# Side-chain swaps in a nanobody against a RelE/StbE family toxin

An aspartate stands out at this site on the target, an addiction module toxin of the RelE/StbE family. It sits at one end of a helix lined with nonpolar and basic side chains, and the starting nanobody surrounds it with a tyrosine, a tryptophan and an arginine.

Target sequence: MKYKVIIRQKAEKQLNKLDDSMKLKIMRYIKQNLNNTDNPKKFGKALRYNLKGFWRYRVENYRIIAKIEKDKLVILIVQIDKRDKIYI

Starting nanobody (VHH): EVQLVESGGGLVQPGGSLRLSCAASGFTLSSNYMSWVRQAPGKGLEWIGRILSDGSPKYNPSLKSLVTISRDNSKNTLYLQMNSLRAEDTATYYCARLDIRSIDGFYWGQGTTVTVSS

The predicted pose of the binder on its target:
């Protein structure tokens, strides 16, 4: 069963602020490793405490924060940020 | 079906010039944000430049004097003109549609290889 990536508006806005080379790197990562995967947890780390239920992926010094919705077969990209783990 | 097909790569001598083409099908180039990127052997991706729907280009500052991006809307084709080529410009060159409004709007071609060598 394959998961589909959905990029939420906040993460989309964050991507649009990146230079084109970093945007390409992150989008290639998402499309190659996350979109249509049958194992969304393979390259990620489960977050704890105030971020429980979210997953983190790394591309260079950027972090992709996602929610894996198994019942919908969706990986929801909620945030992309260089530093802080800012809540949705 | 969206396709991007790069062509025009090959062997060129140092100091030479080359024009790469990117033929698009399944969408209209002039309605989209388009980019050229390259990847040298064993290295990461490097952005070369982009062209917006209004035809205005923007370049990587380190390559600005060496490259020109243009398009021909009647042929739905994007071009990369490269001049004063050096061995370090040896790479696979890709055109890309970087529309991030959905993951399905993001495409890149198979690339065309440029080798700069005597």
């Amino acid at each position: 069963m394959k998961y589909k990536v959905i990029i939420r508006q906040k993460a989309e806005k964050q991507l649009n602020k990146l230079d084109d080379s970093m945007k390409l790197k992150i989008m290639r990562y998402i499309k190659q490793n996350l979109n249509n995967t049958d194992n969304p947890k393979k390259f990620g780390k489960a977050l704890r405490y105030n971020l429980k239920g979210f997953w983190r992926y790394r591309v260079e010094n950027y972090r992709i924060i996602a929610k894996i919705e198994k019942d919908k077969l969706v990986i929801l990209i909620v945030q992309i940020d260089k530093r802080d783990k800012i809540y949705i | 079906e969206v396709q991007l097909v790069e062509s025009g790569g090959g062997l060129v001598q140092p100091g030479g010039s080359l024009r790469l083409s990117c033929a698009a099908s399944g969408f209209t180039l002039s309605s989209n944000y388009m980019s050229w990127v390259r990847q040298a052997p064993g290295k990461g991706l490097e952005w070369i430049g982009r062209i917006l729907s209004d035809g205005s280009p923007k370049y990587n500052p380190s390559l600005k004097s060496l490259v020109t991006i243009s398009r021909d809307n009647s042929k739905n084709t994007l071009y990369l003109q490269m001049n004063s080529l050096r061995a370090e410009d040896t790479a696979t060159y890709y055109c890309a549609r970087l529309d991030i409004r959905s993951i399905d709007g993001f495409y890149w071609g198979q690339g065309t290889t440029v080798t700069v060598s005597s």

Nothing here is measured: the structures and all effects on binding are a prediction model's guesses, though presumably sensible ones. Numbering runs sequentially along each chain and follows no antibody scheme.

At the start, the binder's Tyr33, Trp47 and Arg50 hold that aspartate, target Asp20. Binder framework residues lie against target Leu24 and Arg28, while CDR3 contributes Ile100, Ile103 and Phe106. Each mutant is made from and compared with the working design, meaning the best one so far.

## I103L

The I103L swap in CDR3 is predicted to be harmful. Binder Ile103 rests against target Ile30, Lys31 and Asn35, and with leucine there the complex cannot be modelled reliably. The two side chains match in size and are similarly hydrophobic, so shape probably matters: isoleucine branches next to the backbone, leucine one carbon farther out.

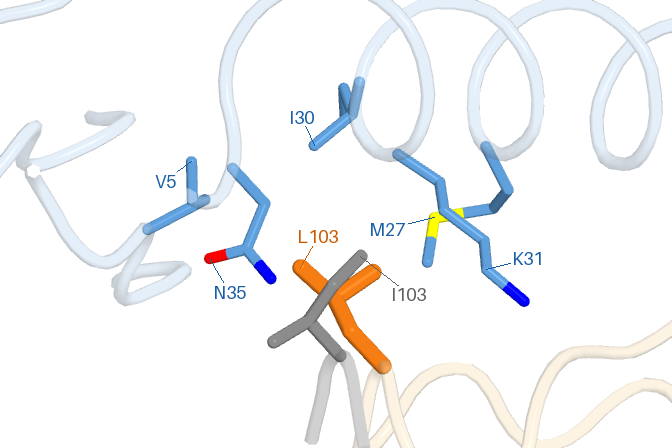
Binder swap I103L, with the old side chain in gray, the new one in orange, and target Val5, Met27, Ile30, Lys31 and Asn35 in blue. Throughout, dashed lines are the polar contacts of just the one model drawn; some don't hold up in repeat predictions, and the text doesn't count them.

## L98N+D104Y

Making L98N+D104Y together gives a predicted loss. In the binder's CDR3, Leu98 only grazes target Asp20 and Leu24, and Asp104 just reaches target Asn35. One swap makes a greasy side chain polar, and the other replaces a small acid with a bulky ring. The mutant's placement is uncertain, and this pair alone cannot show which swap is responsible.

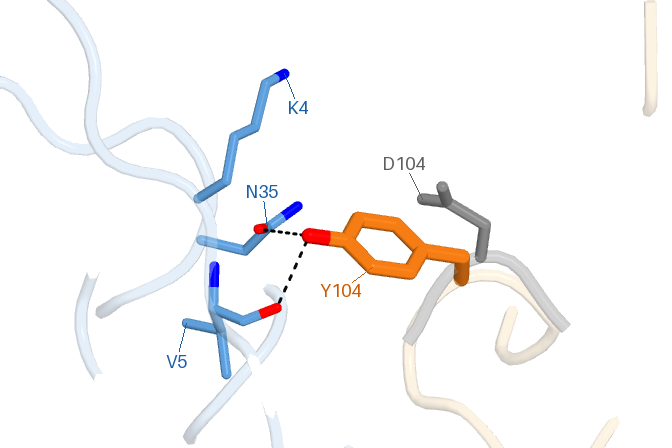
The D104Y swap beside target Lys4, Val5 and Asn35.

## R101E

R101E, a charge reversal in CDR3, is also a predicted loss. Binder Arg101 lightly brushes target Glu12, so a glutamate would bring like charges together. Repulsion is a reasonable inference, although there is no trustworthy model of the mutant complex to check it against.

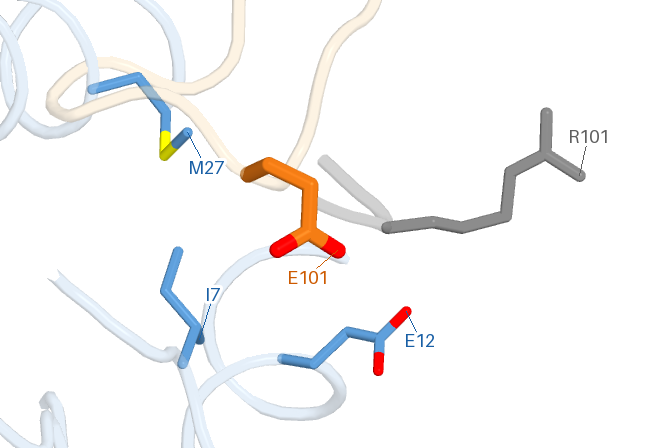
R101E laid onto the earlier design's pose, with target Ile7, Glu12 and Met27.

## S56D

S56D is predicted to be harmless, ranking about level with the working design. Neither serine nor aspartate at this CDR2 position keeps any lasting contact with the target, which probably explains why the added charge matters so little. The binder keeps Ser56.

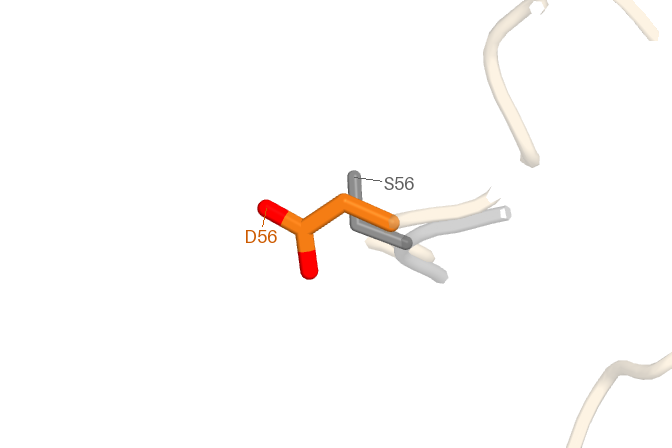
The S56D swap, with no target residue near enough to draw.

## I103Q

For I103Q, the prediction is a loss. Glutamine puts a flexible, polar side chain where the binder's isoleucine meets target Ile30, Lys31 and Asn35, and no clear binding arrangement emerges. An amide next to Ile30 may have to shed water without finding hydrogen bonds to make up for it.

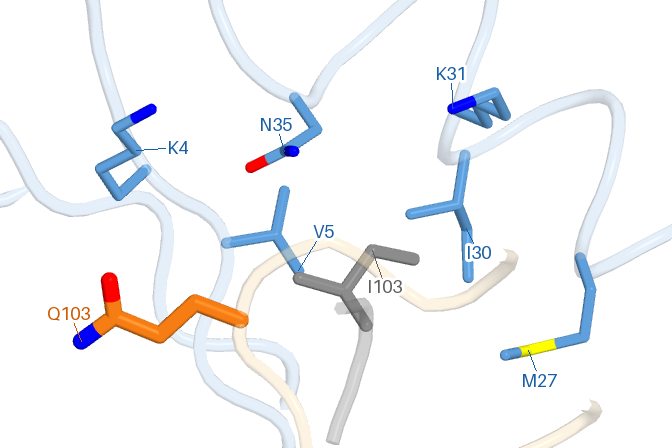
I103Q among target Lys4, Val5, Met27, Ile30, Lys31 and Asn35.

## I103T+F106Y

The double mutant I103T+F106Y is predicted to be harmful. Binder Phe106 lies across target Leu24, Met27 and Arg28 and makes a backbone hydrogen bond to Lys31, which binder Ile103 also touches. Both swaps add a hydroxyl to a nonpolar contact, with threonine retaining isoleucine's branch point. That polarity may be costly, but the mutant cannot be placed with confidence and the two effects cannot be separated.

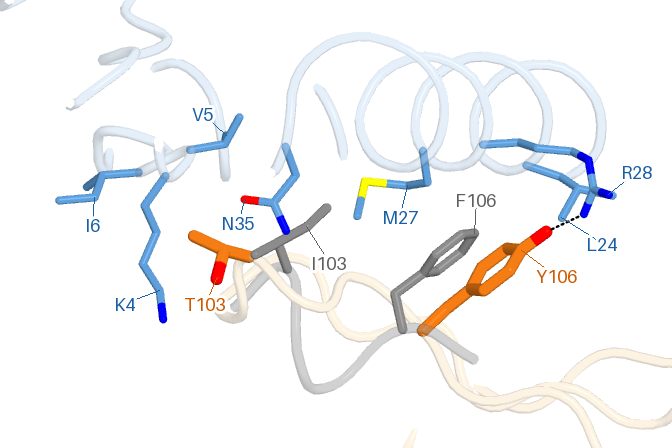
I103T+F106Y, with target residues including Val5, Leu24, Met27, Arg28 and Asn35.

## F106E

F106E comes out as a predicted loss. Target Arg28 and Lys31 might look like partners for an acid, but the binder's phenylalanine also covers target Leu24 and Met27. A carboxylate against those nonpolar side chains would probably be expensive to strip of water. The mutant's modelled position is too uncertain to confirm this.

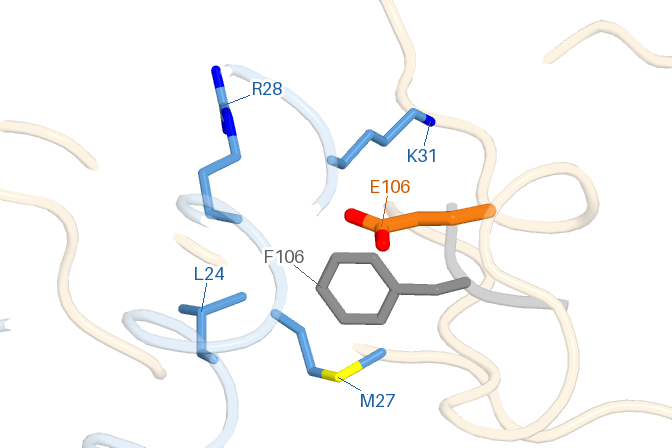
F106E facing target Leu24, Met27, Arg28 and Lys31.

## L98Q

L98Q is predicted to be harmless, with no clear change either way. The binder's leucine skims target Asp20 and Leu24, whereas glutamine skims only Leu24. Elsewhere, binder Lys58 gains a salt bridge to target Asp20, and binder Trp47 and Ile103 pick up target Leu24 and Met27, respectively. Binder Ile100 loses target Leu15. These shifts appear to balance out, and Leu98 stays.

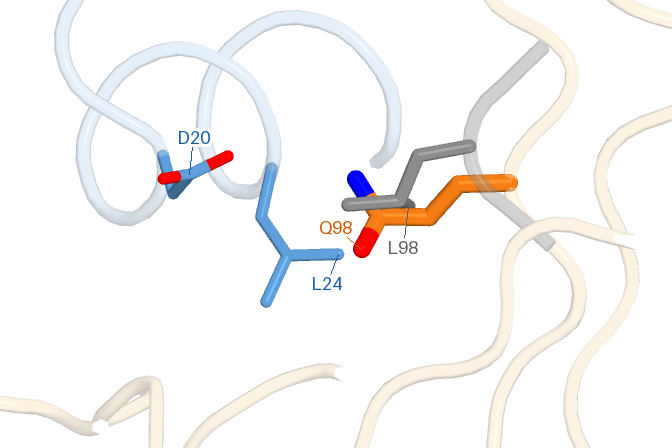
L98Q next to target Asp20 and Leu24.

## R50Y

In CDR2, R50Y brings a predicted loss. Binder Arg50 forms a salt bridge with target Asp20. Tyrosine can donate a hydrogen bond, but it is rigid and has no positive charge to offset the aspartate's. The missing charge pair is a likely reason that the mutant finds no settled position on the target.

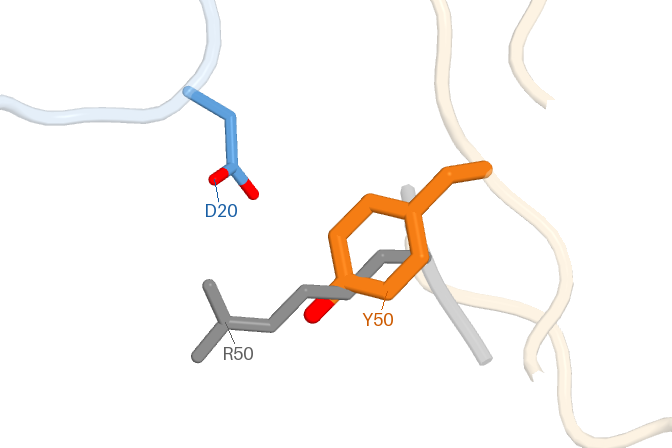
R50Y and target Asp20.

## D104Y

On its own, D104Y is predicted to be harmful. Binder Asp104 has only a glancing contact with target Asn35, which hardly explains why the tyrosine mutant cannot be placed reliably. Target Lys4 is nearby, so the negative charge may matter, or the ring may not fit the loop. This swap could account for the earlier L98N+D104Y loss, leaving the effect of L98N unknown.

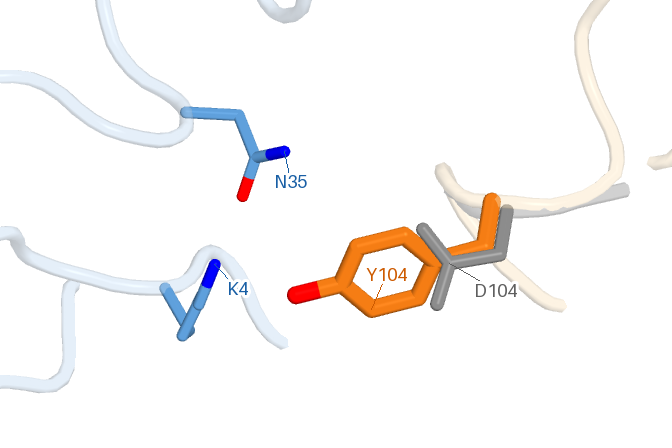
D104Y near target Lys4 and Asn35.

## F106D

A predicted loss follows from F106D. The binder gives up the ring that covers target Leu24, Met27 and Arg28, and the resulting complex is too uncertain to read. Aspartate and glutamate differ in reach yet both rank below phenylalanine, which suggests that negative charge is unwelcome here.

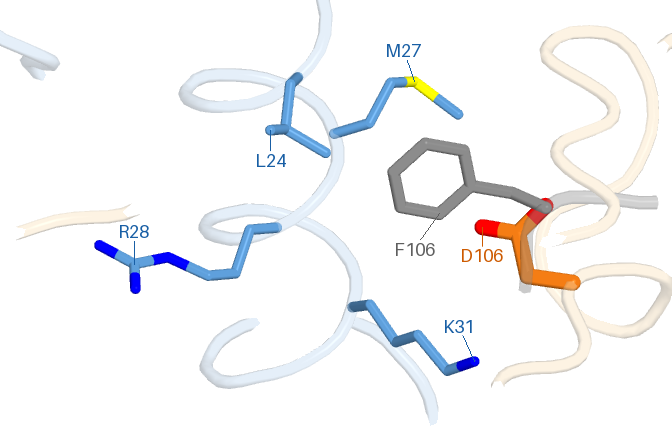
F106D with target Leu24, Met27, Arg28 and Lys31.

## F106N

F106N gives a large predicted gain and becomes the working design. Binder Asn106 keeps the contact with target Met27 and the backbone hydrogen bond to Lys31, while letting go of Leu24 and Arg28. Binder Leu98 now reaches target Met27, binder Ile103 reaches target Val5, and binder Lys58 forms a salt bridge with target Asp20. In the binder's framework, Leu45 loses target Leu24 and Trp108 loses target Gln32.

The aromatic ring is evidently dispensable, and a smaller residue may let the rest of CDR3 settle closer. Asparagine is nearly the same shape as aspartate, so their opposite outcomes point to charge as the trouble with the acids.

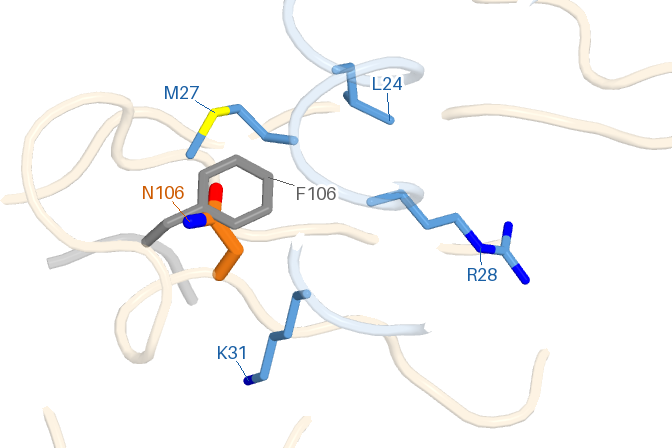
F106N with target Leu24, Met27, Arg28 and Lys31.

## I100S+R101K

Against the working design with Asn106, I100S+R101K is predicted to be harmful. Binder Ile100 leans on target Asn16 and Met27, whereas serine touches Leu15 and hydrogen bonds to Asn16. Binder Lys101 sits more firmly against target Glu12 than the arginine does.

Meanwhile, binder Leu98 trades target Lys23 and Met27 for Leu24, and binder Leu45 loses a backbone hydrogen bond to target Lys25. Reduced nonpolar cover over Met27 may outweigh the new contacts, though neither swap can be blamed individually.

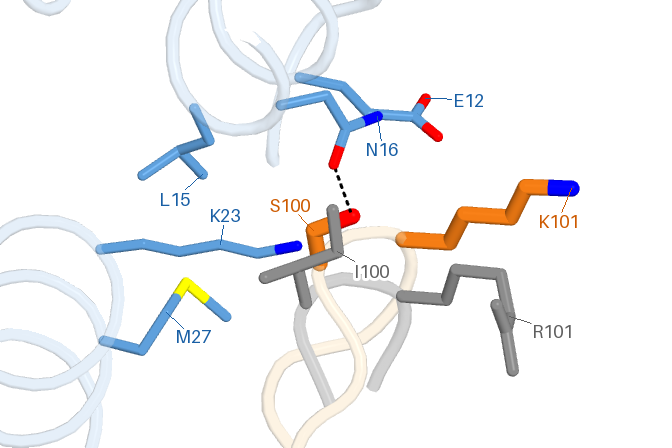
I100S+R101K alongside target Glu12, Leu15, Asn16, Lys23 and Met27.

## I103V

I103V is predicted to be helpful and joins F106N in the working design. Valine touches the same target residues as isoleucine, namely Val5, Ile7, Ile30, Lys31 and Asn35, so the contacts alone do not explain the gain.

Valine is one carbon smaller but still nonpolar and branched at the beta carbon, a combination that leucine, glutamine and threonine each lack. It may simply fit more comfortably between the target's strand and helix.

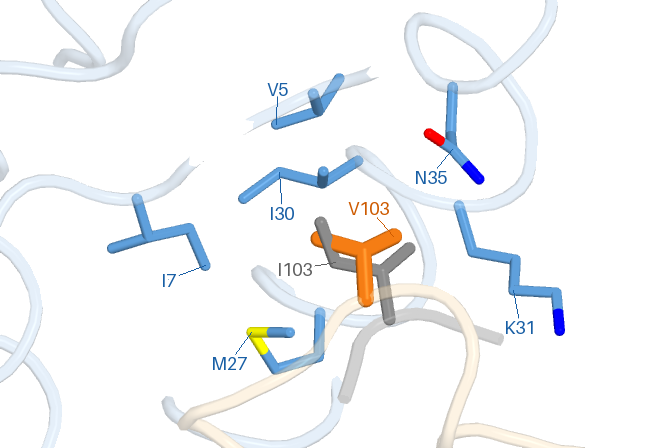
I103V among target Val5, Ile7, Met27, Ile30, Lys31 and Asn35.

## D104G

D104G produces a large predicted loss. In the current working design, binder Asp104 makes a salt bridge with target Lys4 and a hydrogen bond to Asn35. Glycine has no side chain to do either job, and it may also loosen the loop beside binder Val103. No dependable complex emerges. Together with D104Y, this suggests that the aspartate itself is valuable.

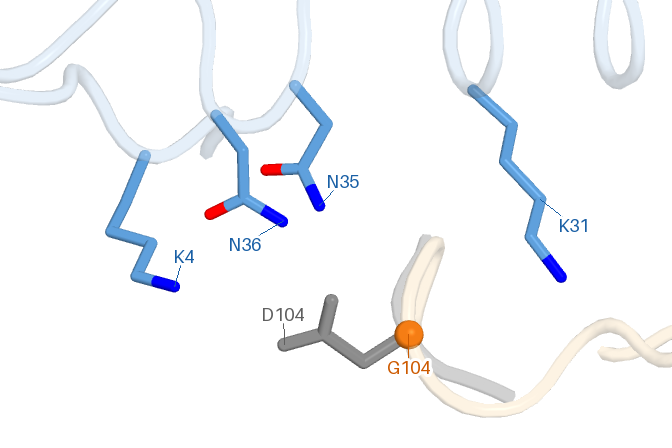
D104G beside target Lys4, Lys31, Asn35 and Asn36.

## Y33F

The CDR1 swap Y33F is predicted to be very harmful. Binder Tyr33 hydrogen bonds to target Asp20, and without the hydroxyl the ring holds no consistent contact with the target. Binder Arg50 gains packing against Asp20, while binder Asn106 loses target Met27. Since only an oxygen atom is removed, the hydrogen bond looks like the main thing this tyrosine supplies.

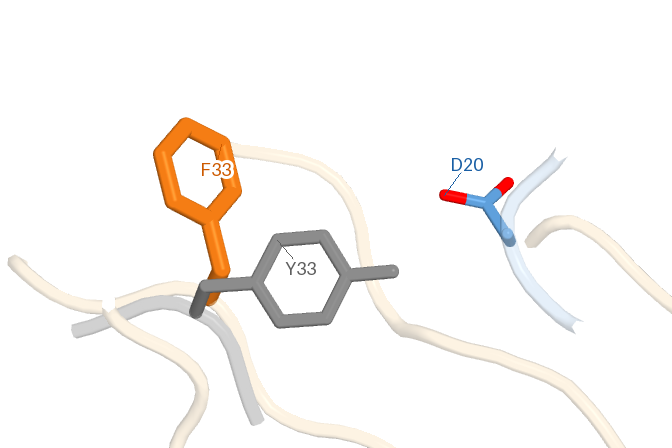
Y33F and target Asp20.

## L29I+P57I

L29I+P57I is a predicted gain, and both swaps are carried forward. Binder positions 29 in CDR1 and 57 in CDR2 make no persistent target contact before or after, so the contacts offer no explanation. The swaps might adjust the loops that present binder Tyr33 and Lys58 to target Asp20, but that is speculation, and neither can be credited alone.

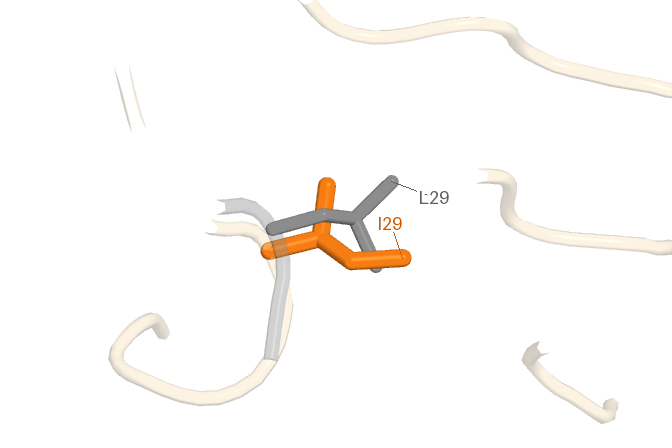
The L29I swap, with no target residue close enough to show.

## V103Q

With V103Q, the predicted loss is large. Binder Val103 nestles among target Val5, Ile7, Ile30, Lys31 and Asn35, and the glutamine mutant has no well-defined placement. As with I103Q, a long polar side chain seems poorly suited to this mostly hydrophobic pocket.

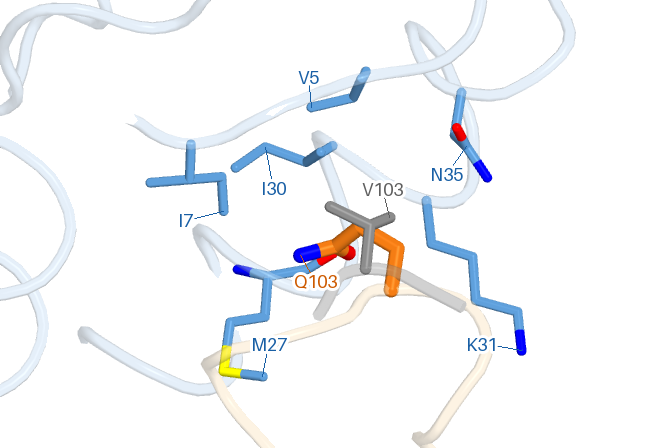
V103Q among target Val5, Ile7, Met27, Ile30, Lys31 and Asn35.

## I100N

I100N is predicted to be strongly harmful. Binder Ile100 now lies against target Leu15, Asn16 and Lys23. Asparagine stays in touch with Lys23 and hydrogen bonds to Asn16, but it loses Leu15. The serine in I100S+R101K also bonds to Asn16 in a losing mutant, so that bond appears to be a poor trade for isoleucine's nonpolar bulk.

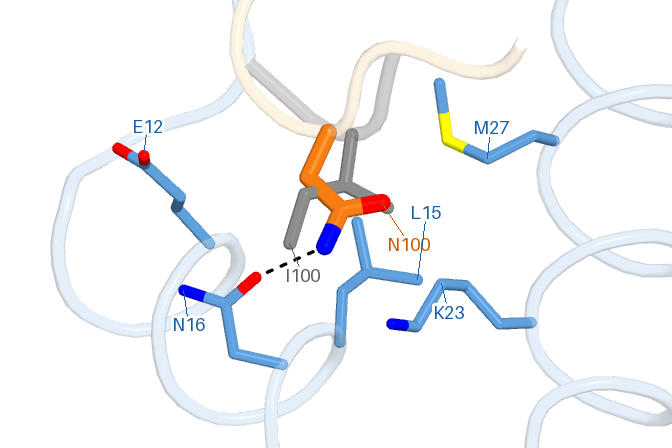
I100N near target Glu12, Leu15, Asn16, Lys23 and Met27.

## The final design: L29I+P57I+I103V+F106N

The best-ranked design in the series carries L29I+P57I+I103V+F106N. It represents a large predicted gain over the start, with moderate confidence in the modelled interface.

Final sequence: EVQLVESGGGLVQPGGSLRLSCAASGFTISSNYMSWVRQAPGKGLEWIGRILSDGSIKYNPSLKSLVTISRDNSKNTLYLQMNSLRAEDTATYYCARLDIRSVDGNYWGQGTTVTVSS

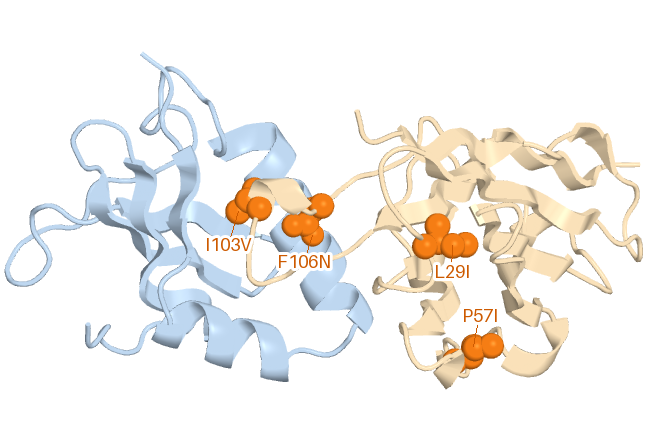
The whole final complex, with the target in pale blue, the binder in pale orange, and side chains that differ from the start as orange spheres.

## What this target wants from a binder

Around target Asp20, the predictions favor hydrogen bond donors and positive charge. Keep the hydroxyl of binder Tyr33, along with Lys58, which supplies the salt bridge in the final model. Arginine is also preferred to tyrosine at binder position 50, although its starting salt bridge is not among the final contacts.

In CDR3, they favor nonpolar bulk at position 100, against target Leu15, Asn16 and Lys23. Position 103 does best with a compact, beta-branched hydrophobe facing target Val5, Ile7 and Ile30, with valine ahead of isoleucine. Position 106 favors a small, neutral asparagine beside target Met27. At the edges, binder Asp104 complements target Lys4 and Asn35, and binder Arg101 sits by target Glu12.

Binder Ser35, Leu45, Trp47, Leu98 and Trp108 cover the helix face around target Leu24 and Arg28. Of these, only position 98 is varied, and it tolerates glutamine in the starting design.

The predictions argue against acids at binder positions 101 and 106, leucine or glutamine at 103, and glycine or tyrosine at 104. They also disfavor giving up the hydrophobic contact at position 100 for a polar side chain, even one that makes a new hydrogen bond.